Designing a nanobody against a bacterial HMA domain

A surface rich in acids and amides is awkward to bind: its polar groups are well served by water, and any that a binder buries need new hydrogen-bond partners. This site, on a heavy-metal-associated (HMA) domain-containing protein from Pseudomonadota, is such a surface, largely helical, with a few nonpolar side chains among the polar ones. The binder is a 120-residue nanobody. All structures and binding effects described here are computed rather than measured.

Target sequence: MSTIQFTVEGMSCGGCSSKVKNTLEAFDQISQVEVELATGEVKVHVEPDQNIDKEQIKAAIEDLGFDVVN

Starting nanobody: QVQLQESGGGLVQAGGSLRLSCAASGSTSSIDVMGWYRQAPGKEREQVAGILERGATFYADSVKGRFTISRDNDTVYLQMNSLKPEDTAVYYCAAAILDSGYSSGKFQYWGQGTQVTVSS

A model of the two together, with the target as the first chain:
């Protein structure tokens, strides 16, 4: 299981972090997403033997209206 | 309540193309993700592609470069090119409302399915 980490700005409340988590977890390649609201840290856990492009995940977060700053 | 209606399935030779459509109706303004799943005989249902509200897309590895998902208002399309016999399945349109707490990562609304058969 691999983990991809993002720093995300613009998440100001628990509803925002839940939306990020729920949306990314709709991807079959993603097993779990952890969001730390205080720091903006988003950890994406990818299923073994699955390929998902970091840019796809970034695009999904930005689709929700937040900024990925790395 | 959301209703999904698929169309565009059929029989096609390997190497051919099909375009699937899925029209959503009902309370569509709250849909966060629309996508396509497929289920071949004797296999578990698998995710093929999805599209988010503002156009971000994702694909299964098995279809990357061959399939393209797109959206026009409440209708989602799946353009399937370079079809292979292993793409034979019932294709389901799905939609999810992914607000807090209840249904992380799960699609709540499903179409009836459209058969795609790819002959060799």
């Amino acid at each position: 299981m691999s983990t991809i980490q993002f720093t995300v700005e613009g998440m100001s409340c628990g509803g925002c972090s839940s939306k990020v988590k729920n949306t990314l977890e709709a991807f079959d390649q993603i097993s779990q997403v952890e969001v730390e609201l205080a720091t903006g840290e988003v950890k994406v856990h990818v299923e073994p033997d699955q390929n998902i492009d970091k840019e796809q995940i970034k695009a999904a977060i930005e689709d929700l209206g937040f900024d990925v700053v790395n | 309540q959301v209703q999904l209606q698929e169309s565009g399935g059929g029989l096609v030779q390997a190497g051919g193309s099909l375009r699937l459509s899925c029209a959503a109706s009902g309370s569509t303004s709250s849909i966060d993700v629309m996508g396509w799943y497929r289920q071949a005989p004797g296999k578990e249902r698998e995710q093929v592609a999805g599209i988010l509200e503002r156009g971000a897309t994702f694909y299964a590895d098995s279809v990357k470069g061959r399939f393209t998902i797109s959206r026009d208002n409440d209708t989602v399309y799946l353009q399937m090119n370079s079809l292979k016999p292993e793409d034979t399945a019932v294709y389901y349109c799905a939609a999810a409302i992914l607000d807090s707490g209840y249904s992380s990562g799960k699609f709540q609304y499903w179409g009836q399915g459209t058969q795609v058969t790819v002959s060799s």

Numbering is sequential along each chain, not an antibody scheme. At the start, the binder's CDR2 loop lies against target D63, its CDR3 against target N22, and its framework Q47 against target A26 to D28. Each variant is built on the best design so far, and replacement positions always refer to the binder.

1. The first variant changes L to S at position 52, E to K at 53 and T to Y at 57 in CDR2, and S to L at 104 in CDR3. L52 packs against target T23, A60 and D63, E53 and T57 graze target D63 and Q56 respectively, and S104 hydrogen-bonds to target N22 and E25. It is a far poorer predicted binder, with no reliable pose. Losing both the leucine's bulk and the serine's hydroxyl could explain this.

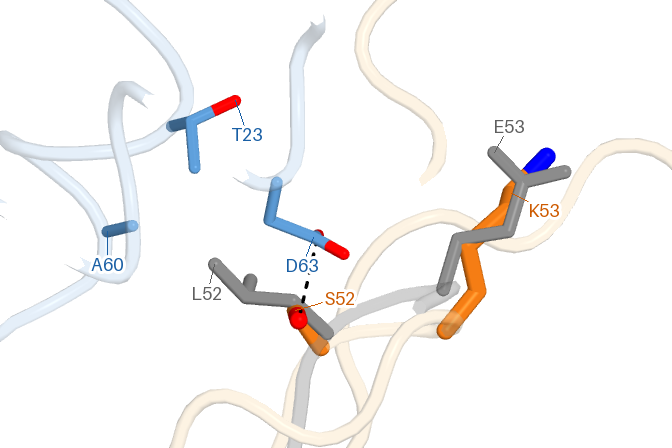
L to S at 52 and E to K at 53 near target T23, A60 and D63, with old side chains gray, new ones orange and target residues blue. Throughout, dashed lines are the polar contacts of just the one model drawn; some don't hold up in repeat predictions, and the text doesn't count them.

2. E to T at position 53 comes with G to L at 101 in CDR3. The glutamate skims target D63, and the glycine has no steady contact. The ranking is essentially unchanged, so the starting design stays. T53 makes a backbone hydrogen bond to target D63 and L101 finds no partner, suggesting that neither side chain adds much.

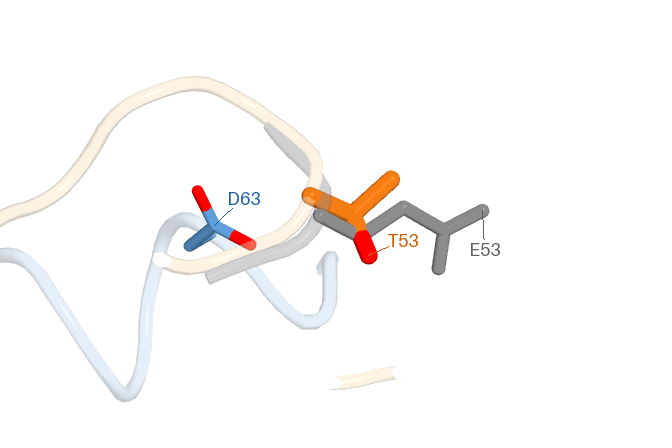
E to T at 53, beside target D63.

3. Next come R to E at position 54 and L to Q at 98. R54 packs against and hydrogen-bonds to target D63, while L98 lies on target N22 and T23, its backbone bonded to N22. The modelled interface deteriorates. E54 loses the bond to the target backbone and sets an acid beside an acid, and Q98 only brushes target K19. Either could be responsible.

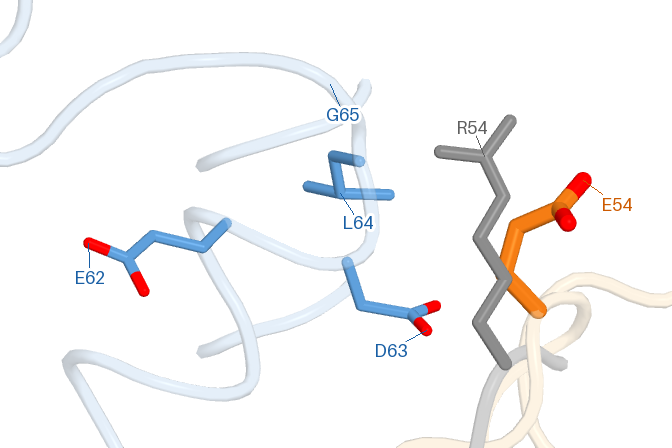
R to E at 54, with target E62, D63, L64 and G65.

4. This variant has D to L at position 32 in CDR1, R to P at 54, G to A at 55 and L to N at 98. D32 forms a salt bridge with target K19, the backbones of R54 and G55 bond to target D63, and L98 covers target N22 and T23. It ranks worse, and its placement is uncertain. Proline lacks an amide hydrogen and alanine restricts a glycine turn, so the CDR2 backbone may be disturbed.

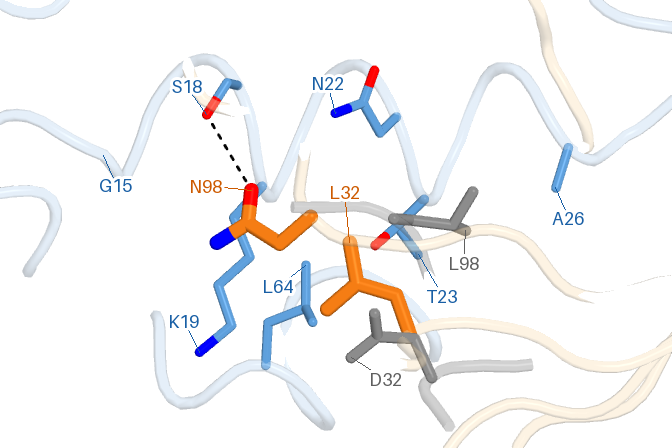
L to N at 98 and D to L at 32, near target K19, N22 and T23.

5. S to F at position 29 in CDR1 is paired with S to A at 100. The first serine has no steady contact, and the second just reaches target S18 and N22. The pair is predicted to be harmless but no help, and is not kept. Neither new residue engages the target, which probably explains the indifference.

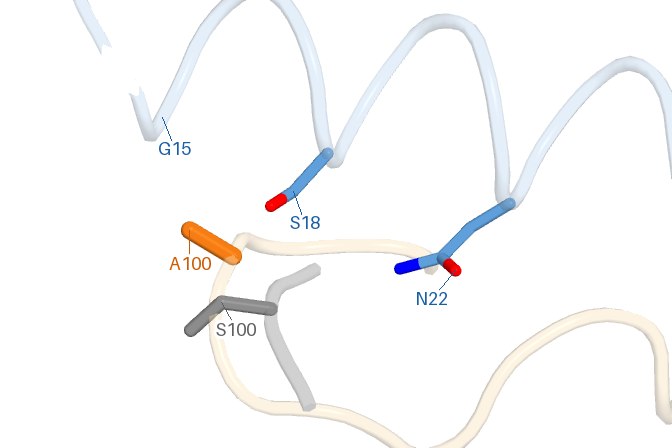
S to A at 100, near target G15, S18 and N22.

6. Here the replacements are V to L at position 33, E to S at 53, L to F at 98 and S to A at 100. Only L98 has substantial contacts, with target N22 and T23. The variant ranks about level, and the starting design remains. F98 covers the same residues without the backbone bond, L33 grazes target A26, and binder Y59 loses its bond to target Q29. A ring appears to fit at 98.

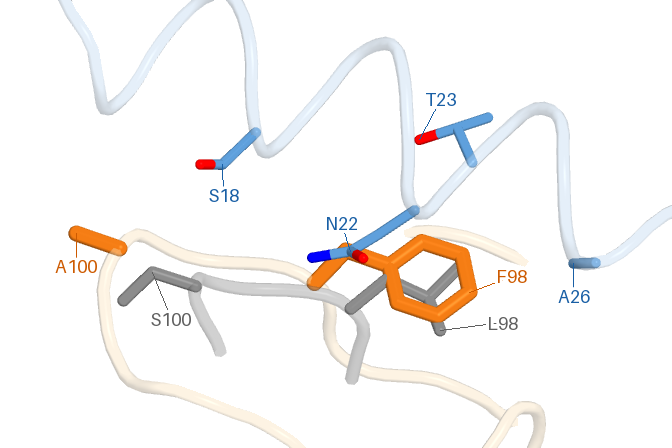
L to F at 98 and S to A at 100, with target S18, N22, T23 and A26.

7. E to R at position 53 accompanies A to L at 96 in CDR3. The glutamate skims target D63, and the alanine makes no steady contact. This is a better predicted binder, and both replacements are carried forward. R53 bonds to target D63 through its backbone, and L96 lightly touches target N22 and A26. Binder F58 gains target Q56, L98 shifts from target T23 to K19, and the binder's D32 salt bridge disappears. A more favorable charge near the target's acids, added nonpolar bulk, or both may be at work.

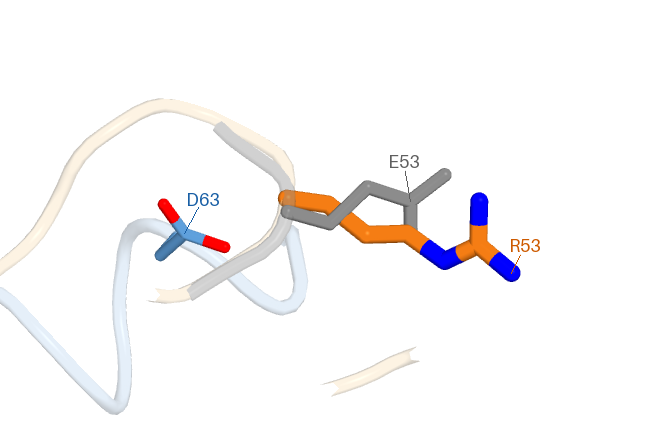
E to R at 53, beside target D63.

8. T to Q at position 57 and S to D at 103 replace residues that only brush target Q56 and N22, respectively. The modelled interface improves, and both are kept. Q57 remains marginal and D103 has no steady contact, but neighboring S104 recovers hydrogen bonds to target N22 and E25. The effect may be indirect, through the shape of CDR3.

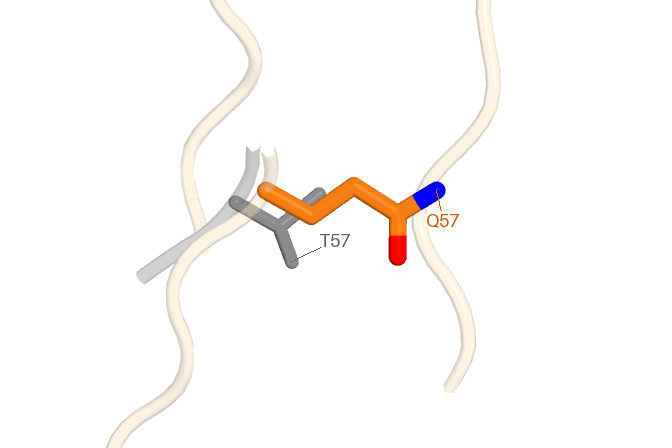
T to Q at 57, with no target residue close enough to draw.

9. The variant makes R to G at position 53, whose backbone bonds to target D63, and L to Y at 98, which packs against target K19 and N22. It ranks worse. G53 keeps the bond and Y98 even adds target S18, so the contacts do not explain the loss. A looser CDR2, the missing charge or a poorly accommodated hydroxyl are all possible.

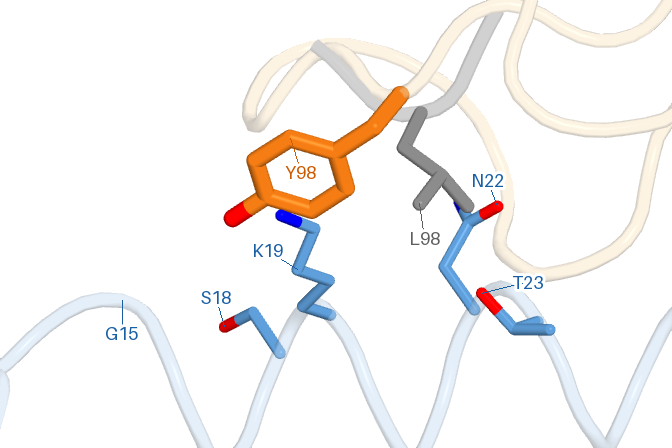
L to Y at 98, near target S18, K19, N22 and T23.

10. V to I at position 33, L to F at 98, D to A at 99 and Y to E at 102 come together. L98 rests on target K19 and N22, and the others have no steady contact at this stage. The set is predicted to be helpful and becomes the best design so far. F98 extends to target L64, the A99 backbone bonds to target N22, I33 grazes target T23 and A26, and E102 stays clear. Fuller nonpolar packing is plausible, but phenylalanine brought no net gain in variant 6 and cannot take sole credit.

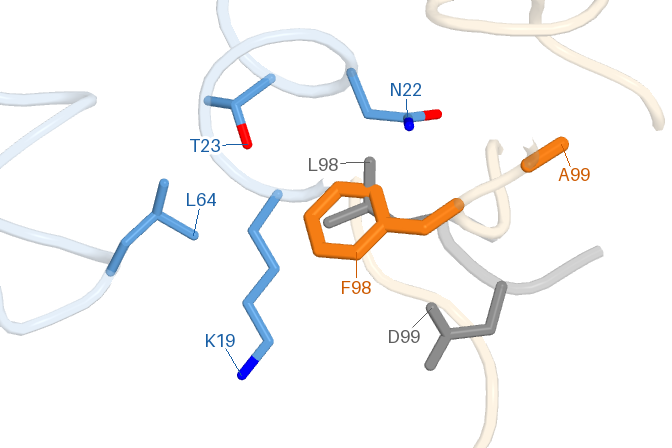
L to F at 98 and D to A at 99, with target K19, N22, T23 and L64.

11. Now come T to I at position 28, I to V at 33, R to E at 53 and A to D at 99. T28 has no steady contact, I33 and R53 touch the target lightly, and the A99 backbone bonds to target N22. The modelled interface deteriorates sharply. D99 loses that bond, and binder K64 loses its salt bridge to target D53, although binder D32 regains target K19. Acids returned to the edge of an acidic surface may be the cause.

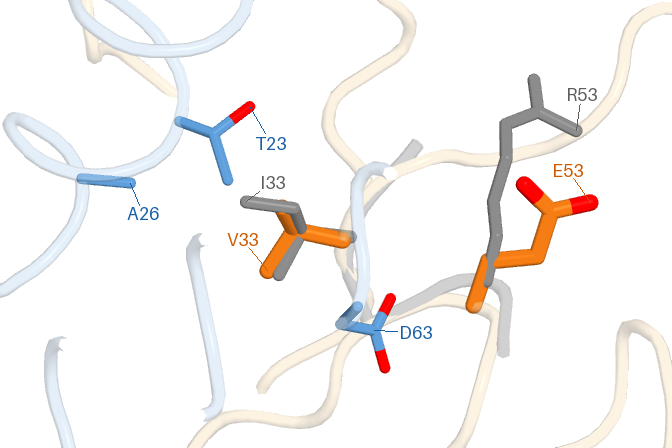
I to V at 33 and R to E at 53, near target T23, A26 and D63.

12. The replacements are I to V at position 33, R to S at 53, L to A at 96 and D to S at 103. The old residues make only glancing contacts, among target N22, T23, A26 and D63. The variant ranks far worse. S53 hydrogen-bonds to target D63, but binder 33 and 96 both lose target A26, and binder F58 and Y59 lose target Q56. Lightly touching residues may help set how the whole nanobody sits.

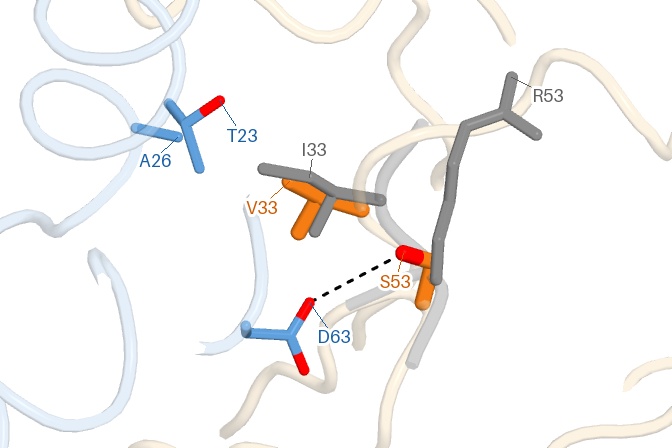
R to S at 53 and I to V at 33, near target T23, A26 and D63.

13. This variant combines L to Y at position 52, R to N at 53, Q to N at 57 and F to Q at 98. L52 sits on target T23, A60 and D63, and F98 on target K19, N22 and L64, while the other two are peripheral. It is a much poorer predicted binder. Y52 adds target L64 and a bond to the target T23 backbone, but Q98 keeps only target K19, and binder F58 and Y59 leave target Q56. The bulky tyrosine may displace CDR2 while glutamine leaves nonpolar surface uncovered.

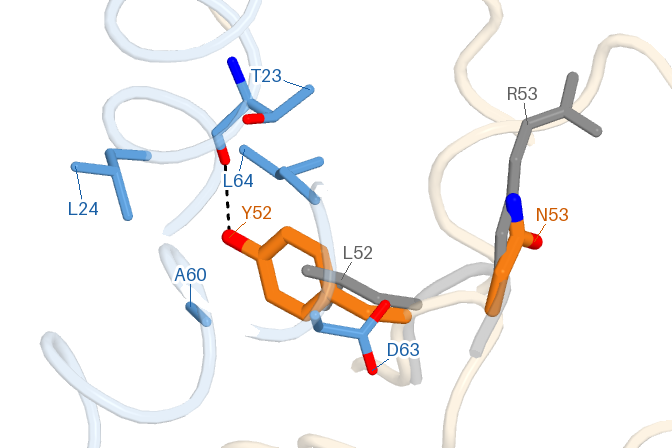
L to Y at 52 and R to N at 53, with target T23, A60, D63 and L64.

14. Along CDR2 come R to K at position 54, A to G at 56, F to Y at 58 and Y to R at 59. R54 and A56 hold target D63, A56 also packs against target A59, F58 covers target F27 and Q56, and the Y59 backbone bonds to target Q56. Together they are predicted to be very harmful. The backbone bonds survive and Y58 adds one to target A26, but G56 loses its packing. The missing methyl and a more flexible loop may contribute.

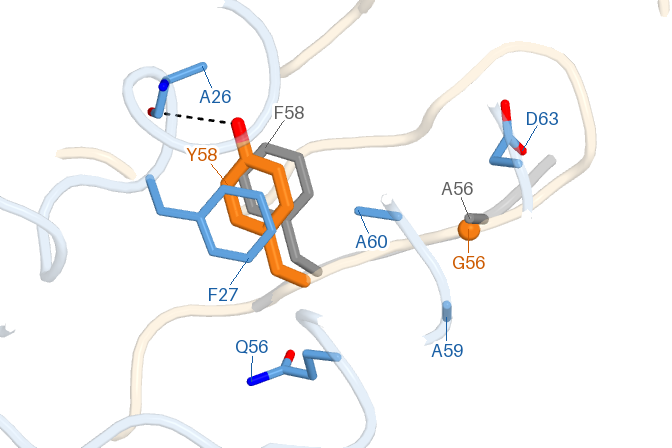
F to Y at 58 and A to G at 56, near target A26, F27, A59 and D63.

15. R to K at position 53 and L to T at 96 alter residues that merely graze target D63 and A26, respectively. The ranking is far worse. K53 keeps the charge and the light touch, T96 loses contact, and binder Q47, F58 and F98 each shed some packing. Positive charge at 53 seems insufficient, and arginine's shape or leucine's bulk may matter.

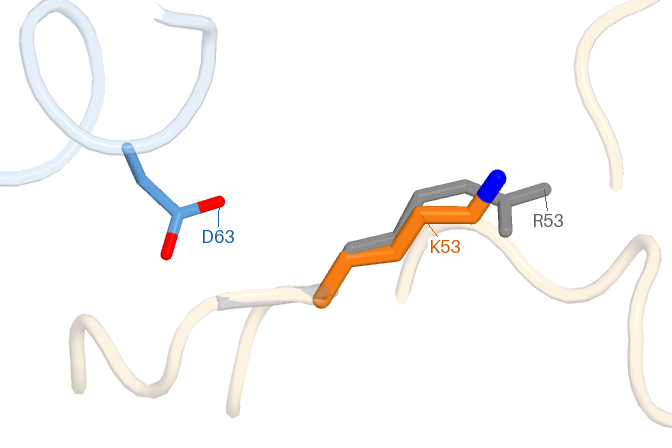
R to K at 53, beside target D63.

16. Two neighbors swap: L to R at position 52 and R to L at 53. The leucine packs against target T23, A60 and D63, and the arginine skims D63. The variant is a far poorer predicted binder, and no dependable pose emerges. A long, charged side chain probably fits badly into the leucine's partly nonpolar niche.

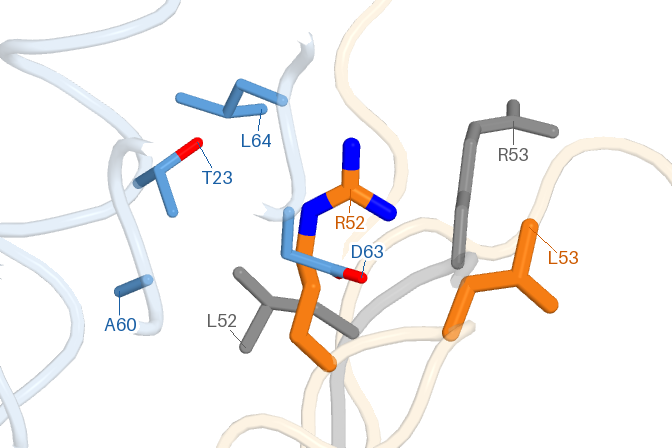
L to R at 52 and R to L at 53, with target T23, A60, D63 and L64.

17. L to M at position 52 joins F to E at 98. The leucine lies on target T23, A60 and D63, the phenylalanine on target K19, N22 and L64. The modelled interface deteriorates severely. M52 keeps its predecessor's partners and adds target L64, while E98 forms a salt bridge with target K19 but abandons N22 and L64. An exposed ion pair probably cannot repay the ring's packing, though methionine may share the blame.

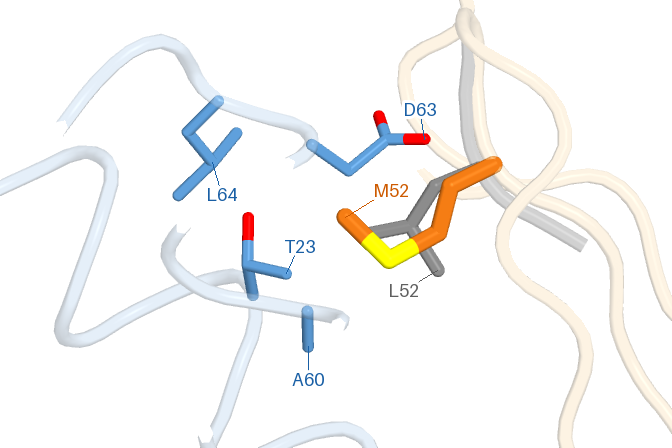
L to M at 52, with target T23, A60, D63 and L64.

18. L to I at position 96 comes with A to E at 99. L96 brushes target A26, and the A99 backbone bonds to target N22. This variant ranks much worse. I96 keeps its light contact, but E99 loses the bond, and binder S104 and G105 lose theirs to target E25 and N22. As in variant 11, an acid at 99 may unsettle CDR3, though isoleucine's branching could also matter.

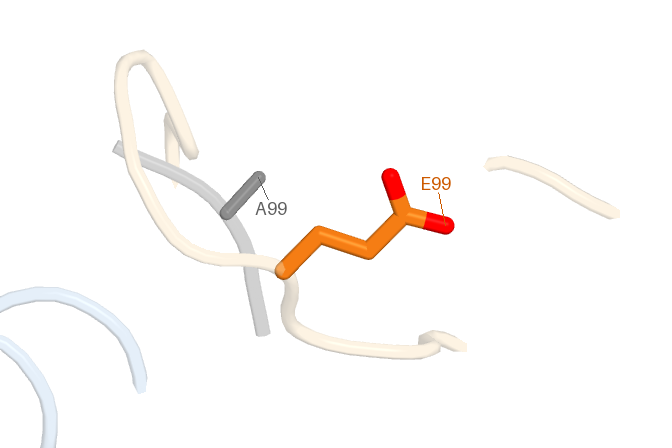
A to E at 99, with the old binder laid onto the new pose and no target residue close enough to draw.

The best design overall is variant 10, which includes the replacements from variants 7 and 8. It is a far better predicted binder than the start, with a confidently modelled interface.

Final nanobody: QVQLQESGGGLVQAGGSLRLSCAASGSTSSIDIMGWYRQAPGKEREQVAGILRRGAQFYADSVKGRFTISRDNDTVYLQMNSLKPEDTAVYYCAALIFASGEDSGKFQYWGQGTQVTVSS

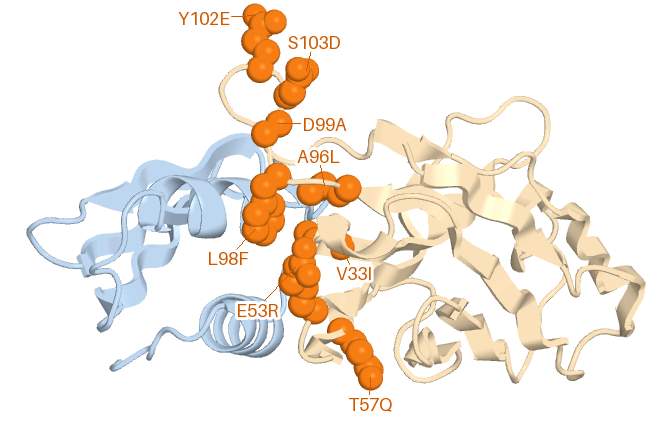
The final complex, target pale blue and binder pale orange, with side chains that differ from the start as orange spheres.

The predictions favor a binder that meets this target's polar groups largely with backbone and covers its nonpolar patches with well-fitted side chains. Binder positions 54 to 56 bond to target D63, position 59 to target Q56, and positions 99 and 105 to target N22. Side chains complete the network: binder Q47 with the backbone of target A26 and D28, binder K64 with target D53, and binder S104 with target E25.

For packing, the favored binder residues are leucine at 52, alanine at 56, and phenylalanine at 58 and 98, supported by isoleucine at 33, arginine at 53, leucine at 96 and alanine at 99. Every variant changes several residues, so these preferences are inferences.

The predictions argue against replacing L52, putting polar side chains at 98, shrinking 96, restoring acids at 53 or 99, or disturbing the CDR2 turn. A salt bridge to target K19 is a poor guide, since it is absent from the best design and present in several that rank far worse.